Designing a nanobody against a bacterial HTH cro/C1-type domain

How does a binder cover a surface where charged and oily groups lie side by side? The site on this bacterial HTH cro/C1-type domain-containing protein spans helices and loops, mixing leucine, methionine and tyrosine with acidic and basic residues. Burying the nonpolar parts is favorable, but any polar group stripped of water along the way needs a new partner.

Target sequence: MGIKVCLEDVLKKRGMTSKELCKLVNITEANLSVLRSGKAKGVRFHTINRICYYLDCDVGDILKFDGNLEEEDDHET

Starting nanobody: QLQLVESGGGLVQAGGSMRLSCAASRNYEFGAMGWHRQAPGKQRELVAKIVLDNTYYADSVKGRFTISRDNTKNTVYLQMNSLKVEDTAVYYCAAVLAENQRQYWGQGTQVTVSS

Modelled complex:
Amino acid sequence: MGIKVCLEDVLKKRGMTSKELCKLVNITEANLSVLRSGKAKGVRFHTINRICYYLDCDVGDILKFDGNLEEEDDHET
Amino acid sequence: QLQLVESGGGLVQAGGSMRLSCAASRNYEFGAMGWHRQAPGKQRELVAKIVLDNTYYADSVKGRFTISRDNTKNTVYLQMNSLKVEDTAVYYCAAVLAENQRQYWGQGTQVTVSS
Repeated sequence: MGIKVCLEDVLKKRGMTSKELCKLVNITEANLSVLRSGKAKGVRFHTINRICYYLDCDVGDILKFDGNLEEEDDHET
Repeated sequence: QLQLVESGGGLVQAGGSMRLSCAASRNYEFGAMGWHRQAPGKQRELVAKIVLDNTYYADSVKGRFTISRDNTKNTVYLQMNSLKVEDTAVYYCAAVLAENQRQYWGQGTQVTVSS
């Protein structure tokens, strides 16, 4: 896993649904789900910038590290 | 093309009040609307913004400034109370257009607070 996008606490604090956030950021709910699962190979700083802007939060509120080093070849197996 | 036009700036005494208005040239769907300011020699900073039904404020203006929108969501206001000399700046209207996700800026309006 390593790093993932975690939105539940911030969405609850702001009273915003994930559907509303996706519309504001202009990404699909499917794309957001991949980001939140930790399975995305990356995320553009542009996307993180807009998420933080619309939720009025810092990057550290939405990107969480779980202490594990994720190896590149995990995706090849 | 989207144009944002500010009005309401000028000179005011410390402790006074002023209301800024910003009108969009056409009826667009906005993801956010708000106000930034830039004092001489400083970076532009967020003052207040509206996203959906939520309002957000810089710590320096909380309790003194209020952001609001009209019923059409085409005009945003900034009510500024208990003004201080350090509030002196050029105030810029900003809006994020939903369809292209770009942020647009007004030309700015000068607010000068004298002691």

All structures and outcomes here are predicted by computation, and none is measured in an experiment. Residues are numbered sequentially along each chain, without an antibody numbering scheme.

The starting nanobody meets the target with all three binding loops, CDR1, CDR2 and CDR3. Each variant carries mutations in the binder and is compared with the current lead, the best design so far.

Q: What happens when L52R puts a charge into CDR2?

A: The variant ranks far lower. Binder Leu52 rests against target Met16, Glu20 and Leu24, whereas the arginine variant has no reliable modelled placement. Despite the nearby glutamate, this patch seems to favor a nonpolar side chain.

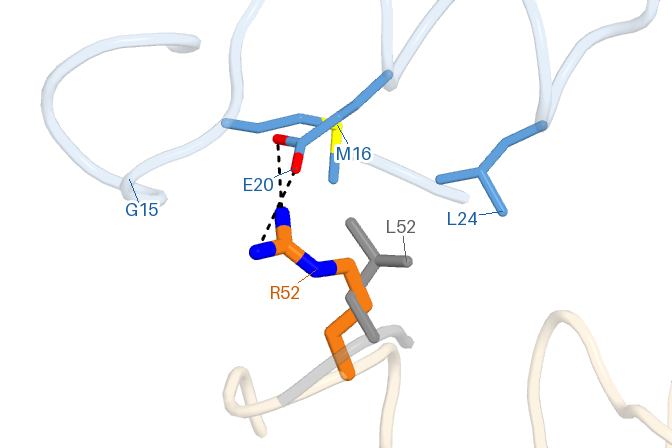
L52R beside target Met16, Glu20 and Leu24, with the old side chain gray, the new one orange and target residues blue. In every panel, a dashed line is a polar contact in that particular model; the discussion ignores those that don't recur across predictions.

Q: How does Q101V, in CDR3, fare?

A: It is predicted to bind far worse. Binder Gln101 hydrogen-bonds to target Tyr54 and the Leu24 backbone, touches Asn26, and bonds through its own backbone to Arg50. Valine's side chain cannot form hydrogen bonds, which may explain why no convincing complex emerges.

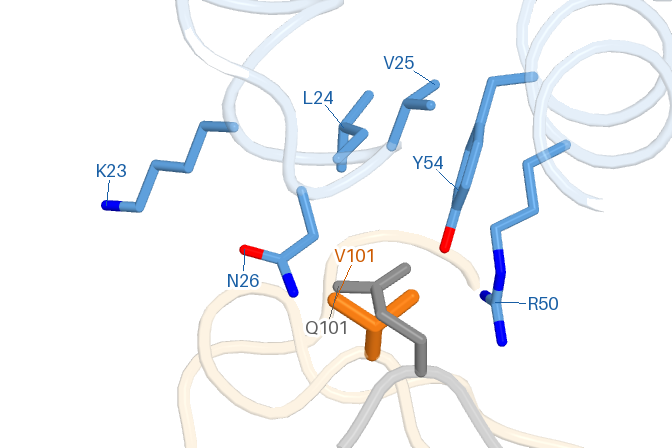
Q101V with target Leu24, Asn26, Arg50 and Tyr54.

Q: What about G31A in CDR1 together with V51A in CDR2?

A: The pair ranks lower. Binder Gly31 only grazes target Leu24 and Tyr54, while binder Val51 sits against that tyrosine. The variant's placement is uncertain, and either crowding at 31 or lost packing at 51 could be responsible.

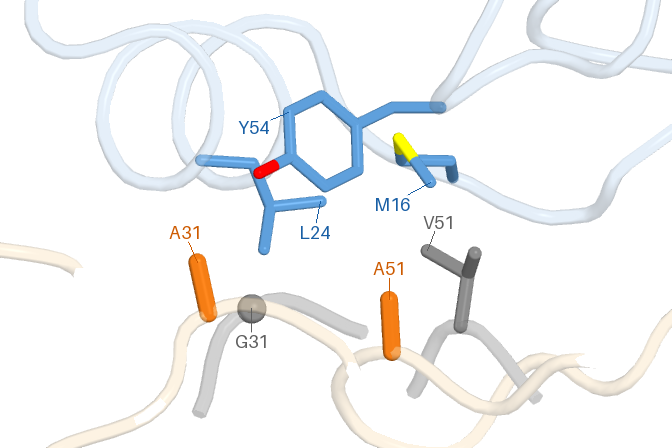
G31A and V51A near target Met16, Leu24 and Tyr54.

Q: What does K49L do in CDR2?

A: The modelled interface deteriorates sharply. Binder Lys49 lies against target Tyr53 and Asp56, hydrogen-bonding to the backbone of the first and forming a salt bridge with the second. Leucine can supply neither polar link, and the variant finds no dependable fit.

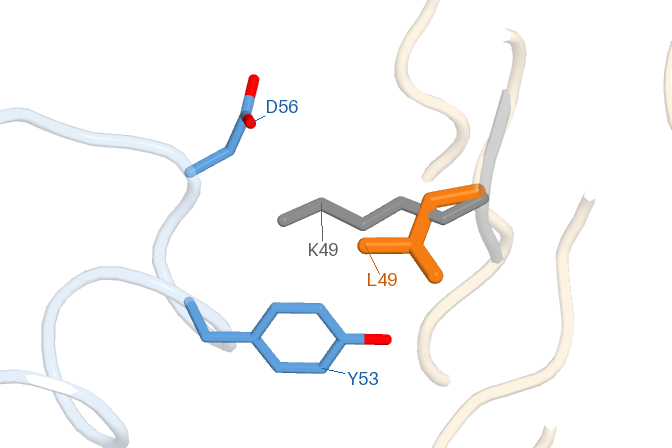
K49L laid onto the earlier design's pose, with target Tyr53 and Asp56.

Q: How does V51Y compare?

A: It is far inferior by the score. Valine's contact with target Tyr54 gives way to an unsettled complex, suggesting that there is too little room for an aromatic ring.

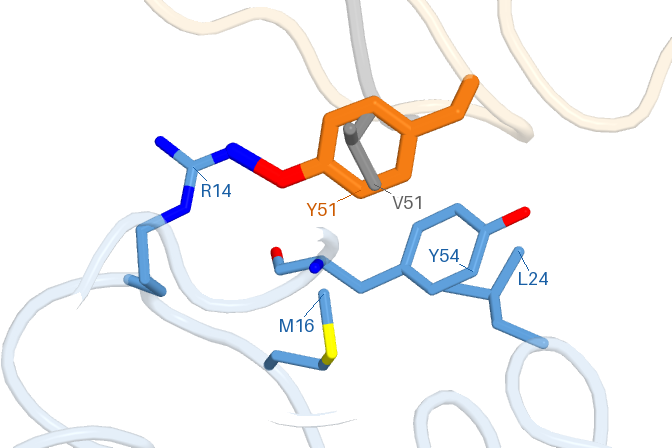
V51Y among target Arg14, Met16, Leu24 and Tyr54.

Q: What follows from Y56F in CDR2 plus Q101N in CDR3?

A: The modelled interface improves, and both mutations enter the current lead. Binder Phe56 keeps the tyrosine's contacts with target Arg14 and Asp56. Binder Asn101 retains the hydrogen bonds to target Tyr54 and the Leu24 backbone, bonds to the Val25 backbone, and nestles against Arg50 and Tyr54. The shorter amide may fit more snugly, but this variant cannot separate the two effects.

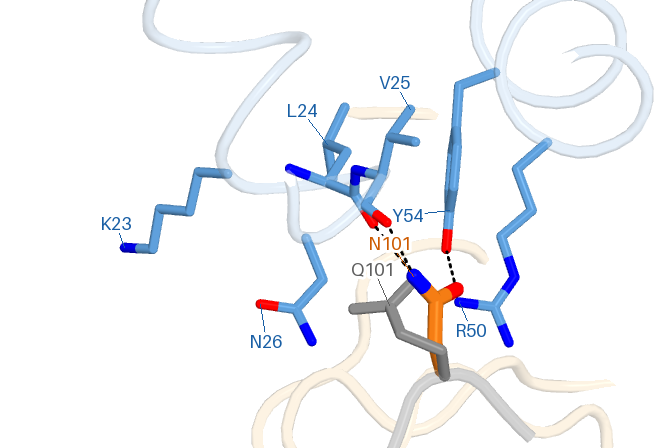
Q101N with target Leu24, Val25, Arg50 and Tyr54.

Q: What is the effect of L52V?

A: Predicted binding is worse. Valine still touches target Leu24 but loses Met16 and Glu20, so nonpolar character without leucine's reach appears insufficient.

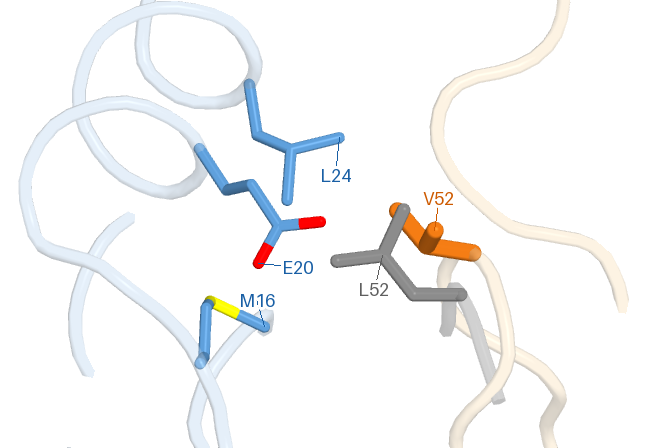
L52V facing target Met16, Glu20 and Leu24.

Q: Where does K49W rank?

A: Far lower than the current lead. Tryptophan is bulky and cannot replace lysine's salt bridge to target Asp56. As with leucine, no trustworthy arrangement results.

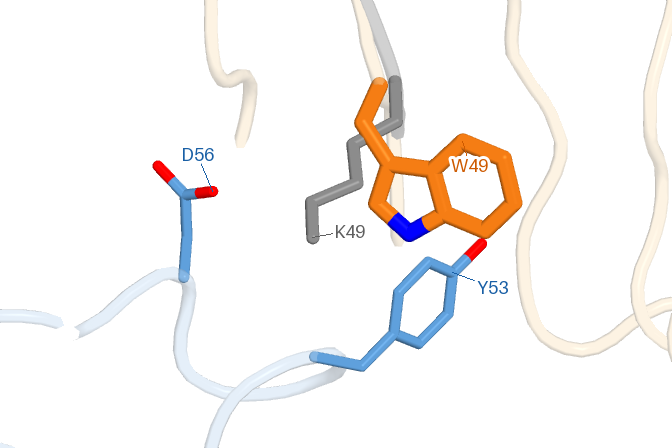
K49W overlaid on the earlier design's pose, beside target Tyr53 and Asp56.

Q: And K49F?

A: This variant is also predicted to bind far worse, and its placement is unresolved. Uncharged replacements of quite different shapes all fare badly, which points to lysine's charged tip and its bonds to target Asp56 and the Tyr53 backbone.

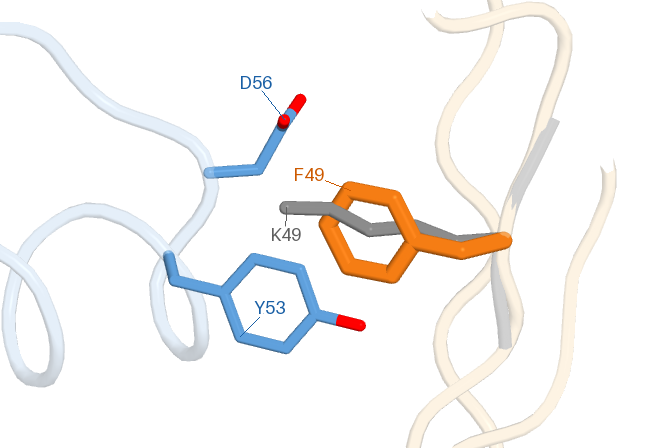
K49F superimposed on the earlier design's pose, near target Tyr53 and Asp56.

Q: What does N54W bring to CDR2?

A: The modelled interface deteriorates. Binder Asn54 hydrogen-bonds to the backbone of target Arg14, while tryptophan instead leans on Arg14, Leu55 and Asp56. The broader contact apparently does not repay the lost bond.

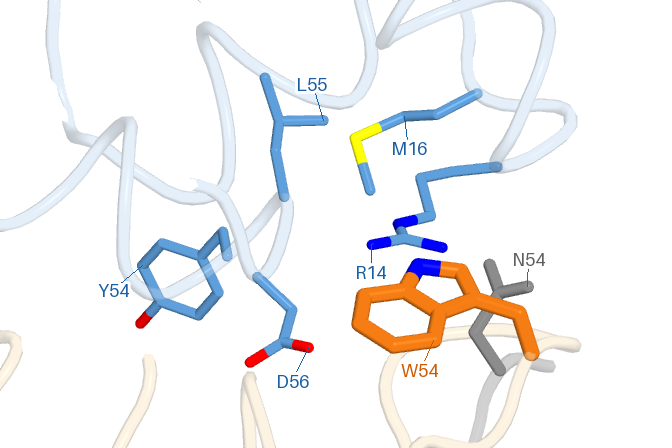
N54W with target Arg14, Leu55 and Asp56.

Q: What happens when D53R reverses a charge in CDR2?

A: The variant is predicted to bind better and becomes the current lead. Binder Asp53 has no lasting contact with the target, but arginine forms a salt bridge with target Glu20 and a hydrogen bond to the Gly15 backbone. Its length and positive charge probably put an idle position to work.

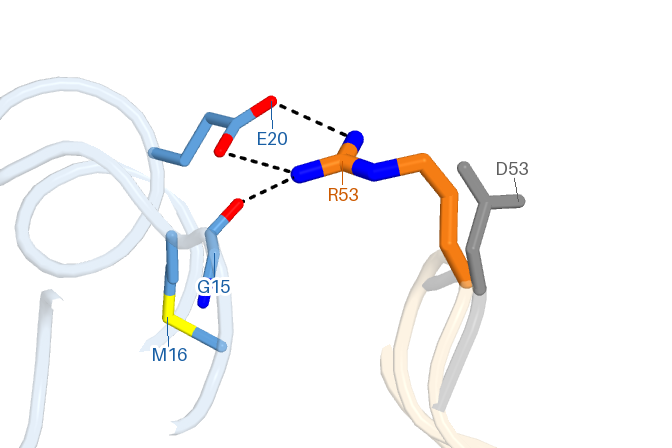
D53R near target Gly15, Met16 and Glu20.

Q: How do F56R and N101F fare together?

A: They are inferior by the score. Binder Arg56 gains a salt bridge to target Asp56 but leaves Arg14, and binder Lys49 stops packing against that aspartate. In the current lead, binder Asn101 hydrogen-bonds to target Tyr54 and, through its own backbone, Arg50. Phenylalanine trades those bonds for packing against target Val25, Asn26, Arg50 and Tyr54. Either mutation could carry the cost.

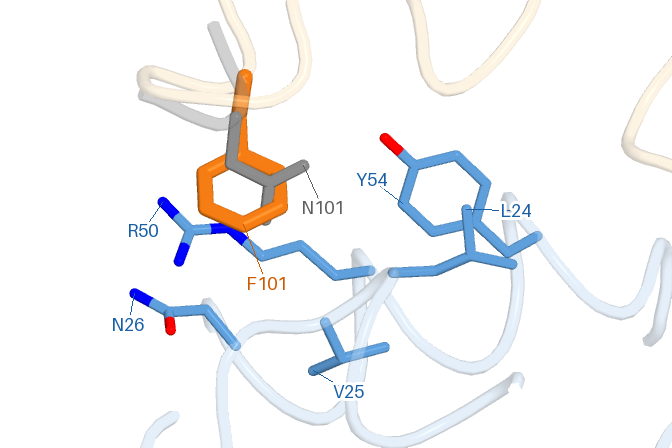
N101F among target Val25, Asn26, Arg50 and Tyr54.

Q: What about R53Y?

A: It ranks lower. The new tyrosine makes no sustained contact, and the loss of arginine's links to target Gly15 and Glu20 is the likely cause.

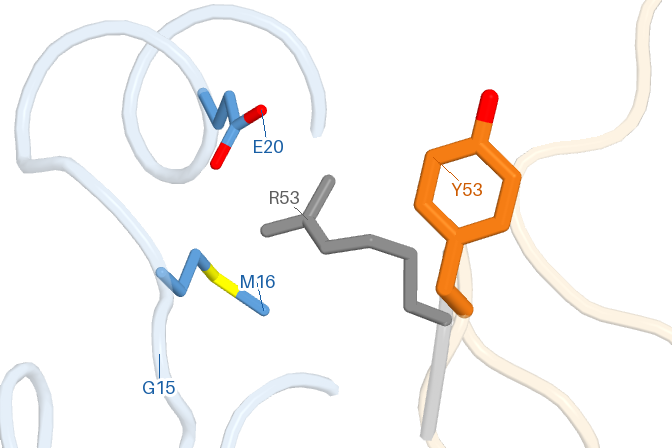
R53Y beside target Gly15, Met16 and Glu20.

Q: What comes of pairing L52N with N100P in CDR3?

A: Predicted binding is much worse. Binder Asn52 merely brushes target Met16 and Leu24, and proline gives up binder Asn100's faint contact with target Arg50. Elsewhere, binder Asn54 no longer rests on target Arg14, and binder Asn101 loses its hydrogen bond to target Tyr54. A polar group on the oily patch, a stiffened loop, or both may be to blame.

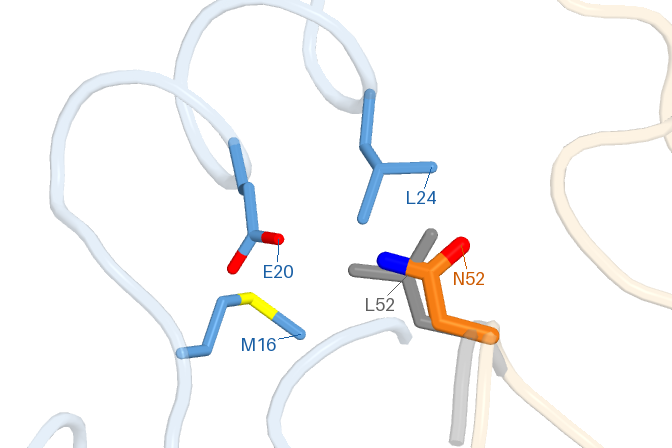
L52N facing target Met16, Glu20 and Leu24.

Q: How does R53Y behave alongside F56Y?

A: The combination ranks far lower. Arginine's bonds to target Gly15 and Glu20 disappear again, as does binder Asn54's packing against target Arg14. The drop exceeds that for R53Y alone, hinting that phenylalanine is preferable at binder position 56. That residue's own contacts do not explain why, since both rings touch target Arg14 and Asp56.

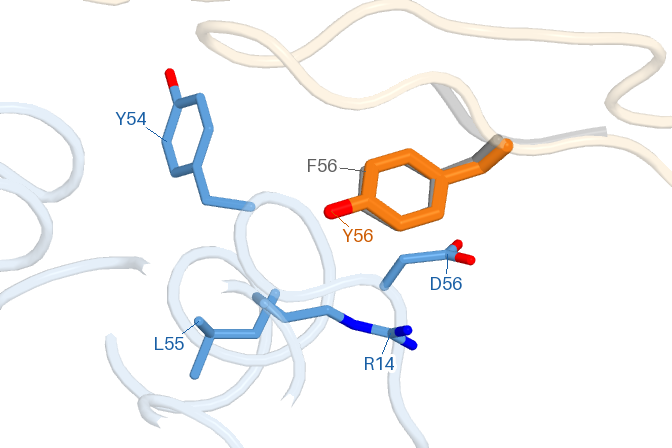
F56Y with target Arg14, Tyr54, Leu55 and Asp56.

Q: What do L52I and R53K do together?

A: The modelled interface deteriorates greatly. Binder Ile52 keeps target Glu20 but loses Met16 and Leu24, while binder Lys53 only skims target Gly15 and forms no salt bridge. Their separate effects are unknown, but preserving chemical class need not preserve contacts.

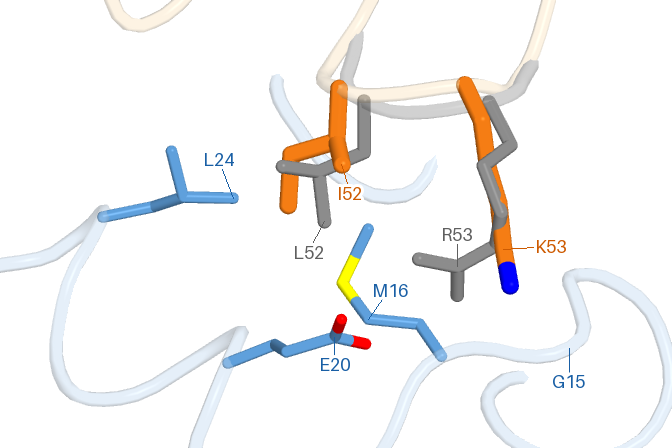
L52I and R53K near target Gly15, Met16, Glu20 and Leu24.

The best design overall carries D53R, Y56F and Q101N. It ranks far higher than the starting nanobody, and its interface is predicted with moderate confidence.

Final sequence: QLQLVESGGGLVQAGGSMRLSCAASRNYEFGAMGWHRQAPGKQRELVAKIVLRNTFYADSVKGRFTISRDNTKNTVYLQMNSLKVEDTAVYYCAAVLAENNRQYWGQGTQVTVSS

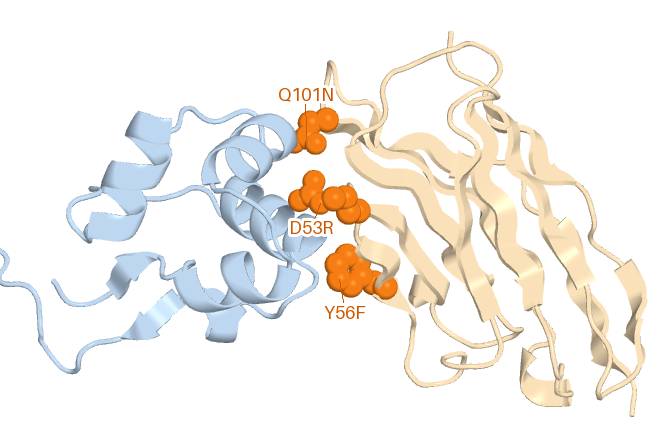
The whole final complex, with the target pale blue, the binder pale orange and side chains that differ from the start as orange spheres.

The predictions favor a binder whose CDR2 does much of the work. It offers Lys49 to target Asp56 and the Tyr53 backbone, a compact Val51 to target Tyr54, and Leu52 to the patch formed by target Met16, Glu20 and Leu24. Around these, binder Arg53 reaches target Glu20 and Gly15, binder Asn54 bonds to the backbone of target Arg14, and binder Phe56 covers target Arg14 and Asp56.

In CDR3, they favor an amide at position 101 that can hydrogen-bond to target Tyr54. Binder Glu29 pairs with target Lys23, and binder Ala32 and Val96 rest on target Tyr53, though no variant tests these positions.

The changes to avoid, by these predictions, are hydrophobic replacements for the binder's polar groups at 49, 54 and 101, an aromatic ring at 51 or 53, and a shorter or charged side chain at 52. On this mixed surface, a well-placed polar bond appears to be worth more than added bulk.